Improving a minibinder against a putative N-acetylmannosaminyltransferase

The starting design is a 67-residue minibinder that lays two helices against a helical, largely hydrophobic surface of a putative N-acetylmannosaminyltransferase from Bacillota. All structures and binding effects described here are computed, not measured.

Target sequence: MDILGIKIDNIDMENALLKASDALSDNESFRYIFTPNAEICMAAIKDSSLMEVLNSSFMNIPDGDGVVLASKILKTPLKEKVPGCVFVQNLLGMGKTFSVYLLGASYDSVSTAIKNIRLRYPHITIAGFHDGFFSTDQEKEIIDDINAKKPDLIIVGLGAPKQEFFLYKHRYNIHSGLAIGAGGTIDIISGFSRRAPEFFCKHKLEWFYRLLKQPVRFRRMLNIPLFLIKCRQHARKTKKAYKKKNRRT

Starting binder sequence: MTIEEVFEEFKEKLEKLLLEALDEYEKNPNPDEEEFQEELYKEFMKLYREFEKKLKEAAEKEKKKKQ

Here is the predicted structure of the unmutated complex.
């Protein structure tokens, strides 16, 4: 499915998990999954480098209500949203035995996430980890460590778009495995990422709670309504082109 | 004002600001997206600073009531 040039998989949670599980069984190639939301979609429309990166993935799962709403405006509706953190946790919890490498978050957060994964998901082995605070000079050492440990799954929590560019940059240097660019998922698993109080969650106001905590996020959040405006403008152009074609016939 | 009233006031002002600004942006045939975001961020920060001030005042008032 194409949303303003971005290839988004029209896939539900169950089928996304099946496709990822099948990919985990193939140790001869390196593939990666992204979880684009409306913010990164808008950034990709403005940045052809990011567009190329997003469209290079094995799978782009629709993460958030904004992407689903955009698909409805464009008359190509997605089945459902597939939140990246829920997707990763469900994949870990499928009961299949595989190894995991965690790349990202603070050292304390990733260390705690490892402890929690061992407790919650007994069929998962930890192949290795590295915190997300590294320089470009350290990237080779991290790639070499991943290749030496040969994890089945690589959870990358470097934040968008840094995680997407990292996976794209190294796509020919990582020999095997399935990577998932999953934003704050490591912090959620560790418990270092606080969920909004129940009041905000029940009223679909988690965005408002996050904004109150970090007001500088306001600029990034504007990408959501601006993305939807671009979708409406595109839908109007498509409708006009259709009417013009029919008048010629 | 109560703490709840301070939150509700900020939410209402922010919703109005966003709806009006985005409606004008979509109707503009030649919008400057960077200028729009910068101007709207400035207006947002004005509302946020007012909210912070009122929230502090409401919290102090509730603290005195408990004493």
């Amino acid at each position: 499915m194409d949303i303003l040039g971005i290839k988004i998989d029209n896939i539900d949670m169950e089928n996304a998990l099946l496709k990822a599980s099948d990919a985990l069984s193939d140790n001869e190639s390196f593939r990666y999954i992204f979880t684009p939301n409306a913010e990164i979609c808008m950034a990709a429309i403005k940045d052809s480098s990011l567009m190329e990166v997003l469209n290079s993935s094995f799978m782009n799962i629709p993460d958030g209500d904004g992407v689903v709403l955009a698909s409805k405006i464009l008359k190509t509706p997605l089945k459902e949203k597939v939140p990246g953190c829920v997707f990763v946790q469900n994949l870990l919890g499928m009961g299949k035995t595989f190894s995991v490498y965690l790349l990202g978050a603070s050292y304390d957060s990733v260390s705690t996430a490892i402890k929690n994964i061992r407790l919650r998901y007994p069929h998962i082995t930890i192949a290795g980890f590295h915190d997300g605070f590294f320089s470009t000079d350290q990237e080779k050492e991290i790639i070499d460590d991943i290749n030496a440990k040969k994890p089945d799954l690589i959870i990358v929590g470097l934040g968008a778009p840094k995680q997407e560019f990292f996976l794209y940059k190294h796509r020919y240097n990582i020999h095997s495995g399935l990577a998932i660019g999953a934003g704050g998922t490591i912090d959620i698993i560790s418990g270092f990422s606080r969920r909004a109080p129940e009041f905000f969650c029940k009223h679909k106001l988690e965005w408002f709670y996050r904004l109150l905590k970090q007001p500088v996020r306001f600029r990034r959040m504007l990408n959501i309504p601006l993305f939807l405006i671009k979708c409406r403008q595109h839908a109007r152009k498509t409708k006009k082109a259709y009417k013009k074609k029919n008048r010629r016939t | 004002m109560t703490i709840e009233e301070v939150f509700e006031e900020f939410k209402e002002k922010l919703e109005k600001l966003l709806l009006e600004a985005l409606d004008e942006y979509e109707k503009n045939p030649n919008p400057d997206e960077e200028e729009f975001q910068e101007e709207l961020y400035k207006e947002f920060m004005k509302l946020y600073r007012e909210f912070e001030k009122k929230l502090k005042e409401a919290a102090e008032k509730e603290k005195k009531k408990k004493q």

Binder F7, F10 and F51 gather around target L212, while binder L18, L40, Y41 and F44 surround target F218. Binder Y25, E33, F36 and Q37 cover target L226. Salt bridges join binder E26 to target R232 and R236, binder E33 to target K46, and binder E38 to target R219. Each round mutates the best design so far.

1. Following E26L/E38V, the target is predicted to be bound far worse than by the starting design. Both glutamates pair with target arginines, which leucine and valine cannot do. The variant has no reliable pose, so the loss of charge pairing is only a likely cause.

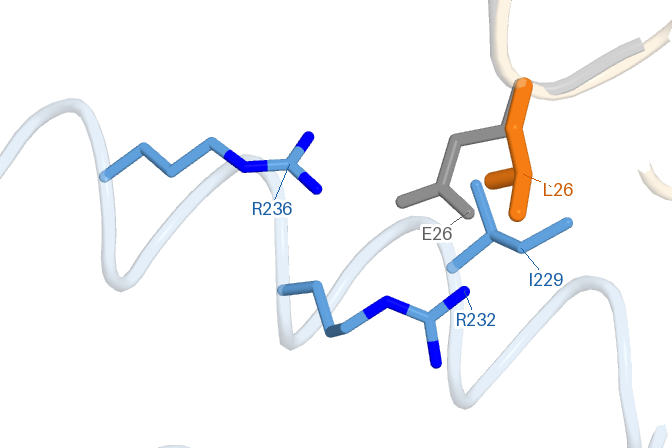
E26L, overlaid on the earlier pose, is shown with target I229, R232 and R236 (old side chain gray, new orange, target residues blue). The close-ups each come from a single predicted structure, whose polar contacts are dashed; the description keeps to bonds found in a majority of the models.

2. Carrying Y41Q/F44Y, the binder is greatly impaired in predicted binding, and its placement becomes uncertain. Glutamine removes a ring that lies against target F218 and R219. Tyrosine adds a hydroxyl where binder F44 meets target L211, P215 and F218, a greasy site that may not accommodate a polar group.

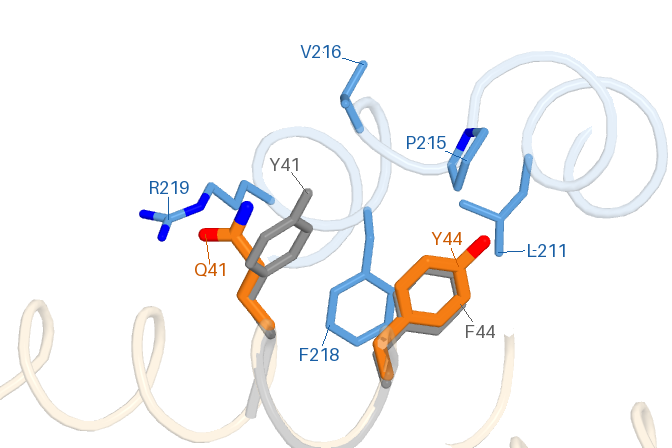
Y41Q/F44Y, overlaid on the earlier pose, is shown with target L211, P215, F218 and R219.

3. For the L22K/E26Q variant, computed binding strength shrinks sharply, and no trustworthy pose emerges. Lysine puts a charge where leucine rests on target P225, while glutamine neutralizes the partner of target R232 and R236. Either could be costly near these arginines.

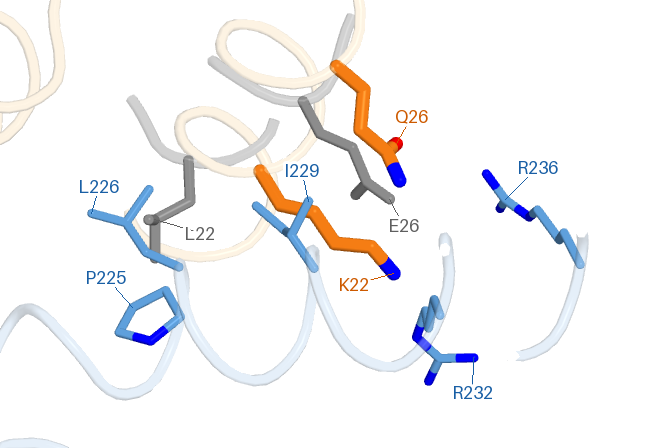
L22K/E26Q is shown with target P225, I229, R232 and R236.

4. Following F7I/P31Y, the target is expected to be held far more weakly. Isoleucine replaces a ring touching target L212, and tyrosine replaces a loop proline with no lasting target contact. Packing or loop shape may suffer, but the complex is too uncertain to tell.

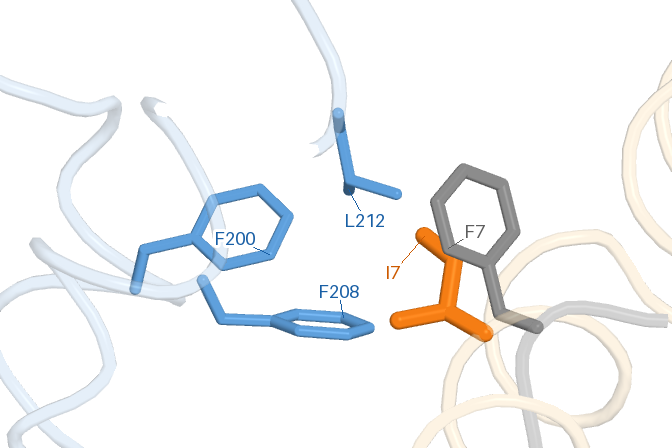
F7I is shown with target F200, F208 and L212.

5. Carrying K11R/L14V/L19K, the binder improves in predicted binding and becomes the best design so far. Binder K11 only grazes target F208, whereas R11 lies against both L205 and F208, plausibly helped by arginine's long chain and flat end. V14 trades faint contacts for a light touch on target W207, and position 19 stays off the interface. Binder Y25 also gains target I229. No single mutation can take the credit.

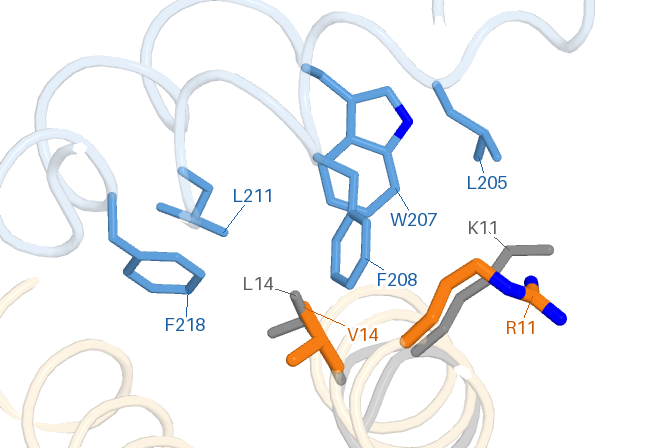
K11R/L14V is shown with target L205, W207 and F208.

6. For the L22A/Q37N variant, modelled binding falls far below the new best, with no dependable pose. Binder L22 reaches target P225 and I229, and binder Q37 reaches target L222 and L226. The shorter replacements probably leave this surface poorly covered.

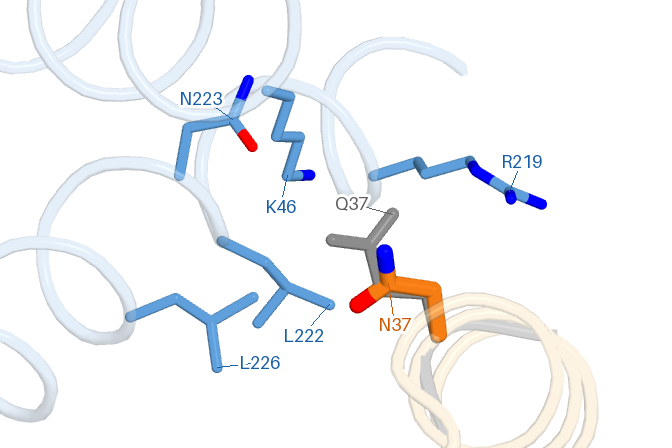
Q37N, overlaid on the earlier pose, is shown with target L222, N223 and L226.

7. Following R11Y/E33Y, the target is predicted to be bound far worse. Bulky rings replace both the arginine on target L205 and F208 and the glutamate paired with target K46. Without a credible pose, the cause remains open.

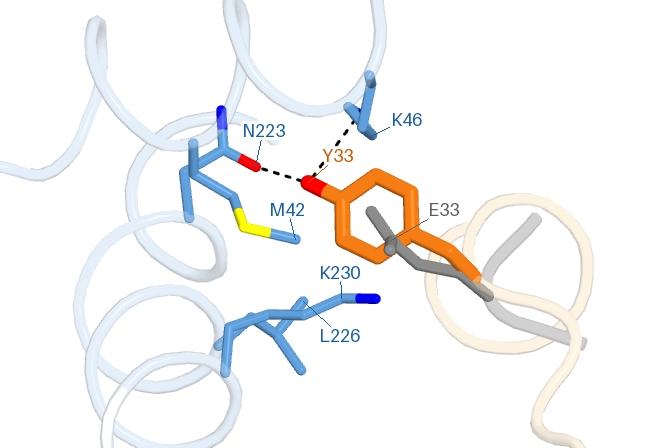
E33Y is shown with target M42, K46, N223 and L226.

8. Carrying Y25H/E38Q/L40I, the binder is severely impaired in computed binding. H25 only brushes target L226 and I229, which tyrosine covers, and binder E33 also loses L226. Q38 hydrogen-bonds to target R219, which E38 by now hardly touches, and I40 keeps target F218 and L222. Thinner packing around target L226 may outweigh the gains, which include binder E4 reaching target F199.

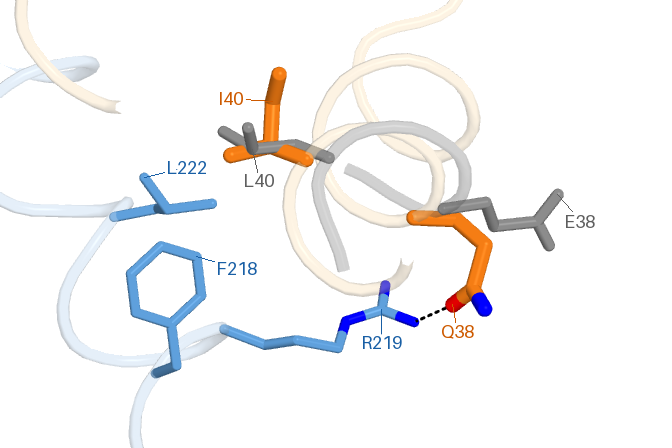
E38Q/L40I is shown with target F218, R219 and L222.

9. For the F7M/M45I variant, predicted binding strength persists at about the same level, and the mutations are not kept. M7 exchanges phenylalanine's packing on target L212 for light contacts with F200, F208 and L212. I45 gives up a marginal touch on target P215. A flexible hydrophobic side chain seems tolerable at binder position 7.

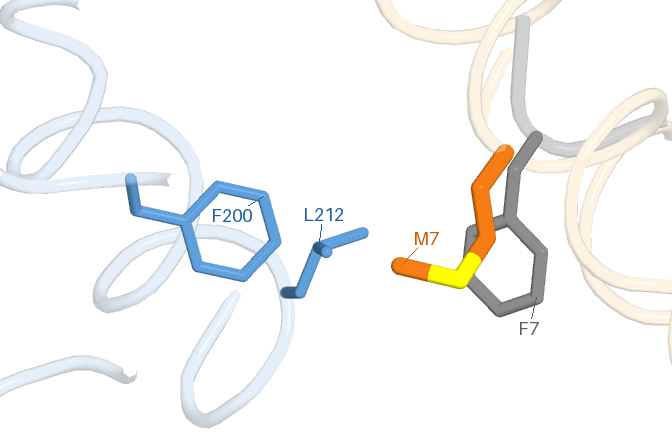
F7M is shown with target F200 and L212.

10. Following E33R/F36N, the target is expected to be bound far less well, and the binder cannot be placed reliably. Arginine puts a like charge where glutamate pairs with target K46, and asparagine takes a ring away from target L226. Repulsion and lost packing are both plausible.

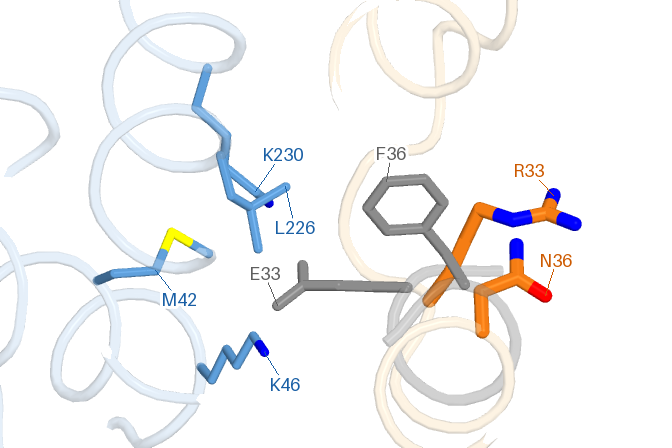
E33R/F36N is shown with target M42, K46, L226 and K230.

11. Carrying E33Y/E38K, the binder is heavily impaired in modelled binding. Y33 loses the salt bridge but touches target M42, K46 and L226 and hydrogen-bonds to N223. K38, like the glutamate, only skims target R219. These contacts do not readily explain the drop, although lysine near arginine may be repulsive.

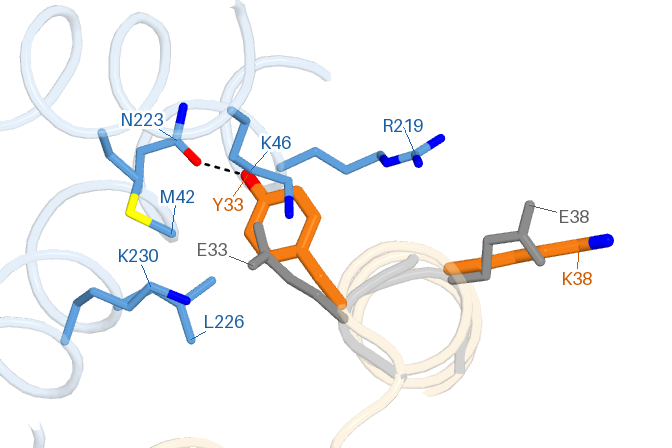
E33Y/E38K is shown with target M42, K46, R219, N223 and L226.

12. For the L18Q/E26F variant, computed binding strength drops steeply, leaving no convincing pose. Glutamine brings polarity to the contact with target F218, and phenylalanine cannot form salt bridges with target R232 and R236. Binder E26 again looks important, though it has not been mutated alone.

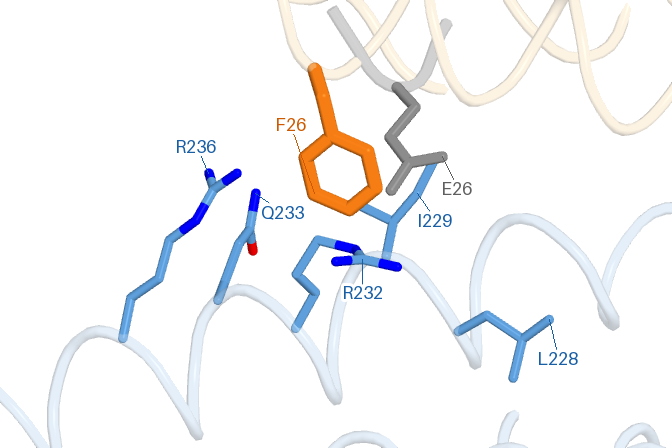
E26F is shown with target I229, R232, Q233 and R236.

13. Following E38D/K42R, the target is predicted to be bound better, and both mutations are carried forward. The shorter aspartate turns a glancing contact with target R219 into a salt bridge. Binder E34 and Q37 gain hydrogen bonds to R219, and Q37 also to target N223. Binder position 42 has no steady contact before or after, so D38 is the likelier contributor, though it is not isolated.

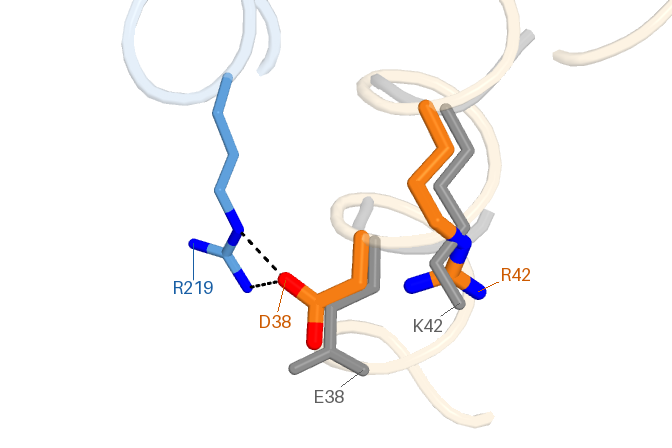
E38D/K42R is shown with target R219.

14. Carrying Q37L/Y41T, the binder is impaired in predicted binding. L37 still touches target R219 and L222, but loses L226 and glutamine's hydrogen bonds to K46, N223 and the R219 backbone. T41 retains target F218 while releasing V216 and R219. Both the polar network and the ring's breadth may matter.

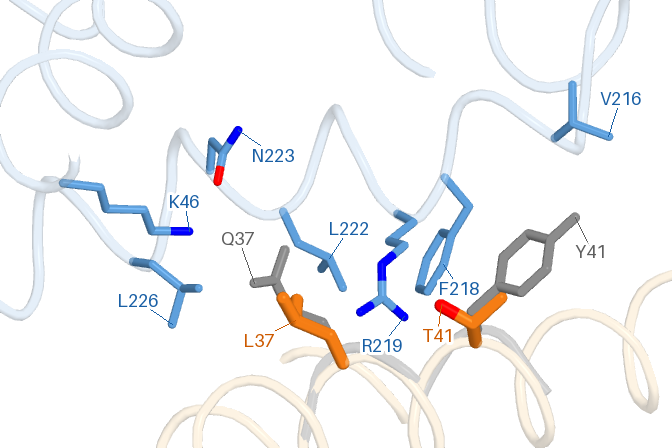
Q37L/Y41T is shown with target K46, V216, F218, R219 and N223.

15. For the A21G/E33V variant, modelled binding strength grows, giving a new best design so far. V33 gives up the salt bridge to target K46 but rests against that lysine and L226, so a small hydrophobic group apparently serves here. Binder position 21 makes no steady contact either way, although glycine could act through the helix.

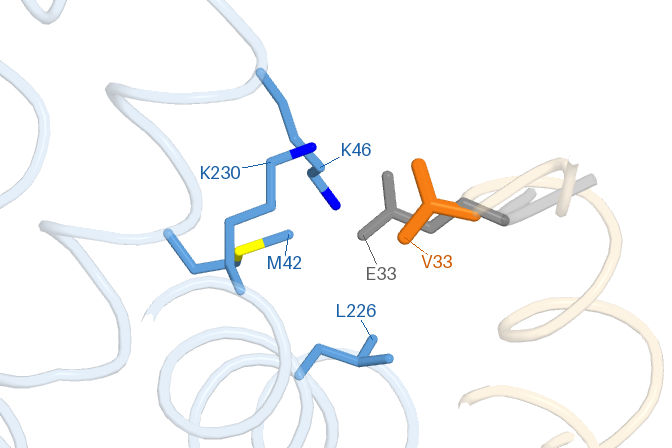
E33V is shown with target M42, K46, L226 and K230.

16. Following R11L/D38E, the target is expected to be bound worse. L11 keeps target L205 and F208 and adds W207, and E38 keeps the salt bridge to target R219. Binder E34, however, loses its backbone hydrogen bond to R219. The longer acid may disturb this arrangement, but the loss of binder R11 could also contribute.

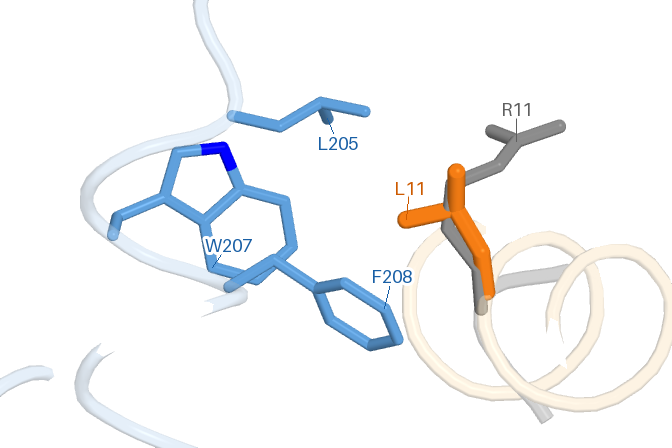
R11L is shown with target L205, W207 and F208.

The overall best design comes from round 15. It carries K11R/L14V/L19K/A21G/E33V/E38D/K42R and is predicted to bind far better than the start, with a confidently modelled interface.

Final binder sequence: MTIEEVFEEFREKVEKLLKEGLDEYEKNPNPDVEEFQDELYREFMKLYREFEKKLKEAAEKEKKKKQ

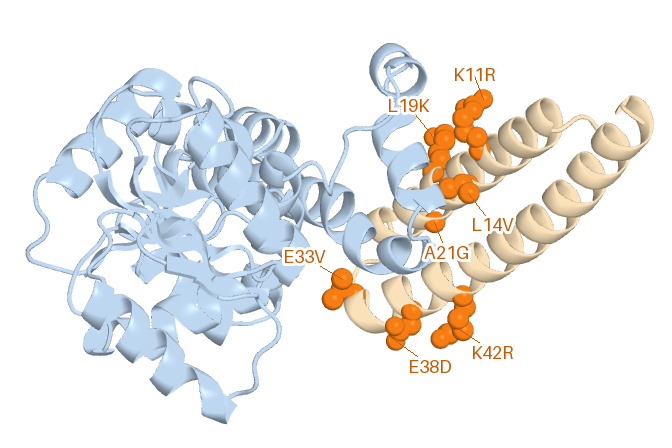
The final complex is shown with the target pale blue, the binder pale orange and side chains that differ from the start as orange spheres.

The predictions favor a broad hydrophobic face on the binder: F7, F10 and F51 on target L212; L18, L40, Y41 and F44 around target F218; and L22, Y25, V33 and F36 over target L226. Binder R11 lies on target L205 and F208, with binder V14 beside target W207.

They also favor well-placed polar partners: binder E26 for target R232 and R236, binder E34 and the short D38 for target R219, and binder Q37 for hydrogen bonds to target K46, R219 and N223. They argue against shrinking the side chains at binder positions 22, 25, 36, 37 and 41, making the hydrophobic face more polar, removing the acid at 26, or placing positive charge at 33 or 38. Because every round combines mutations, these preferences for individual positions remain inferences.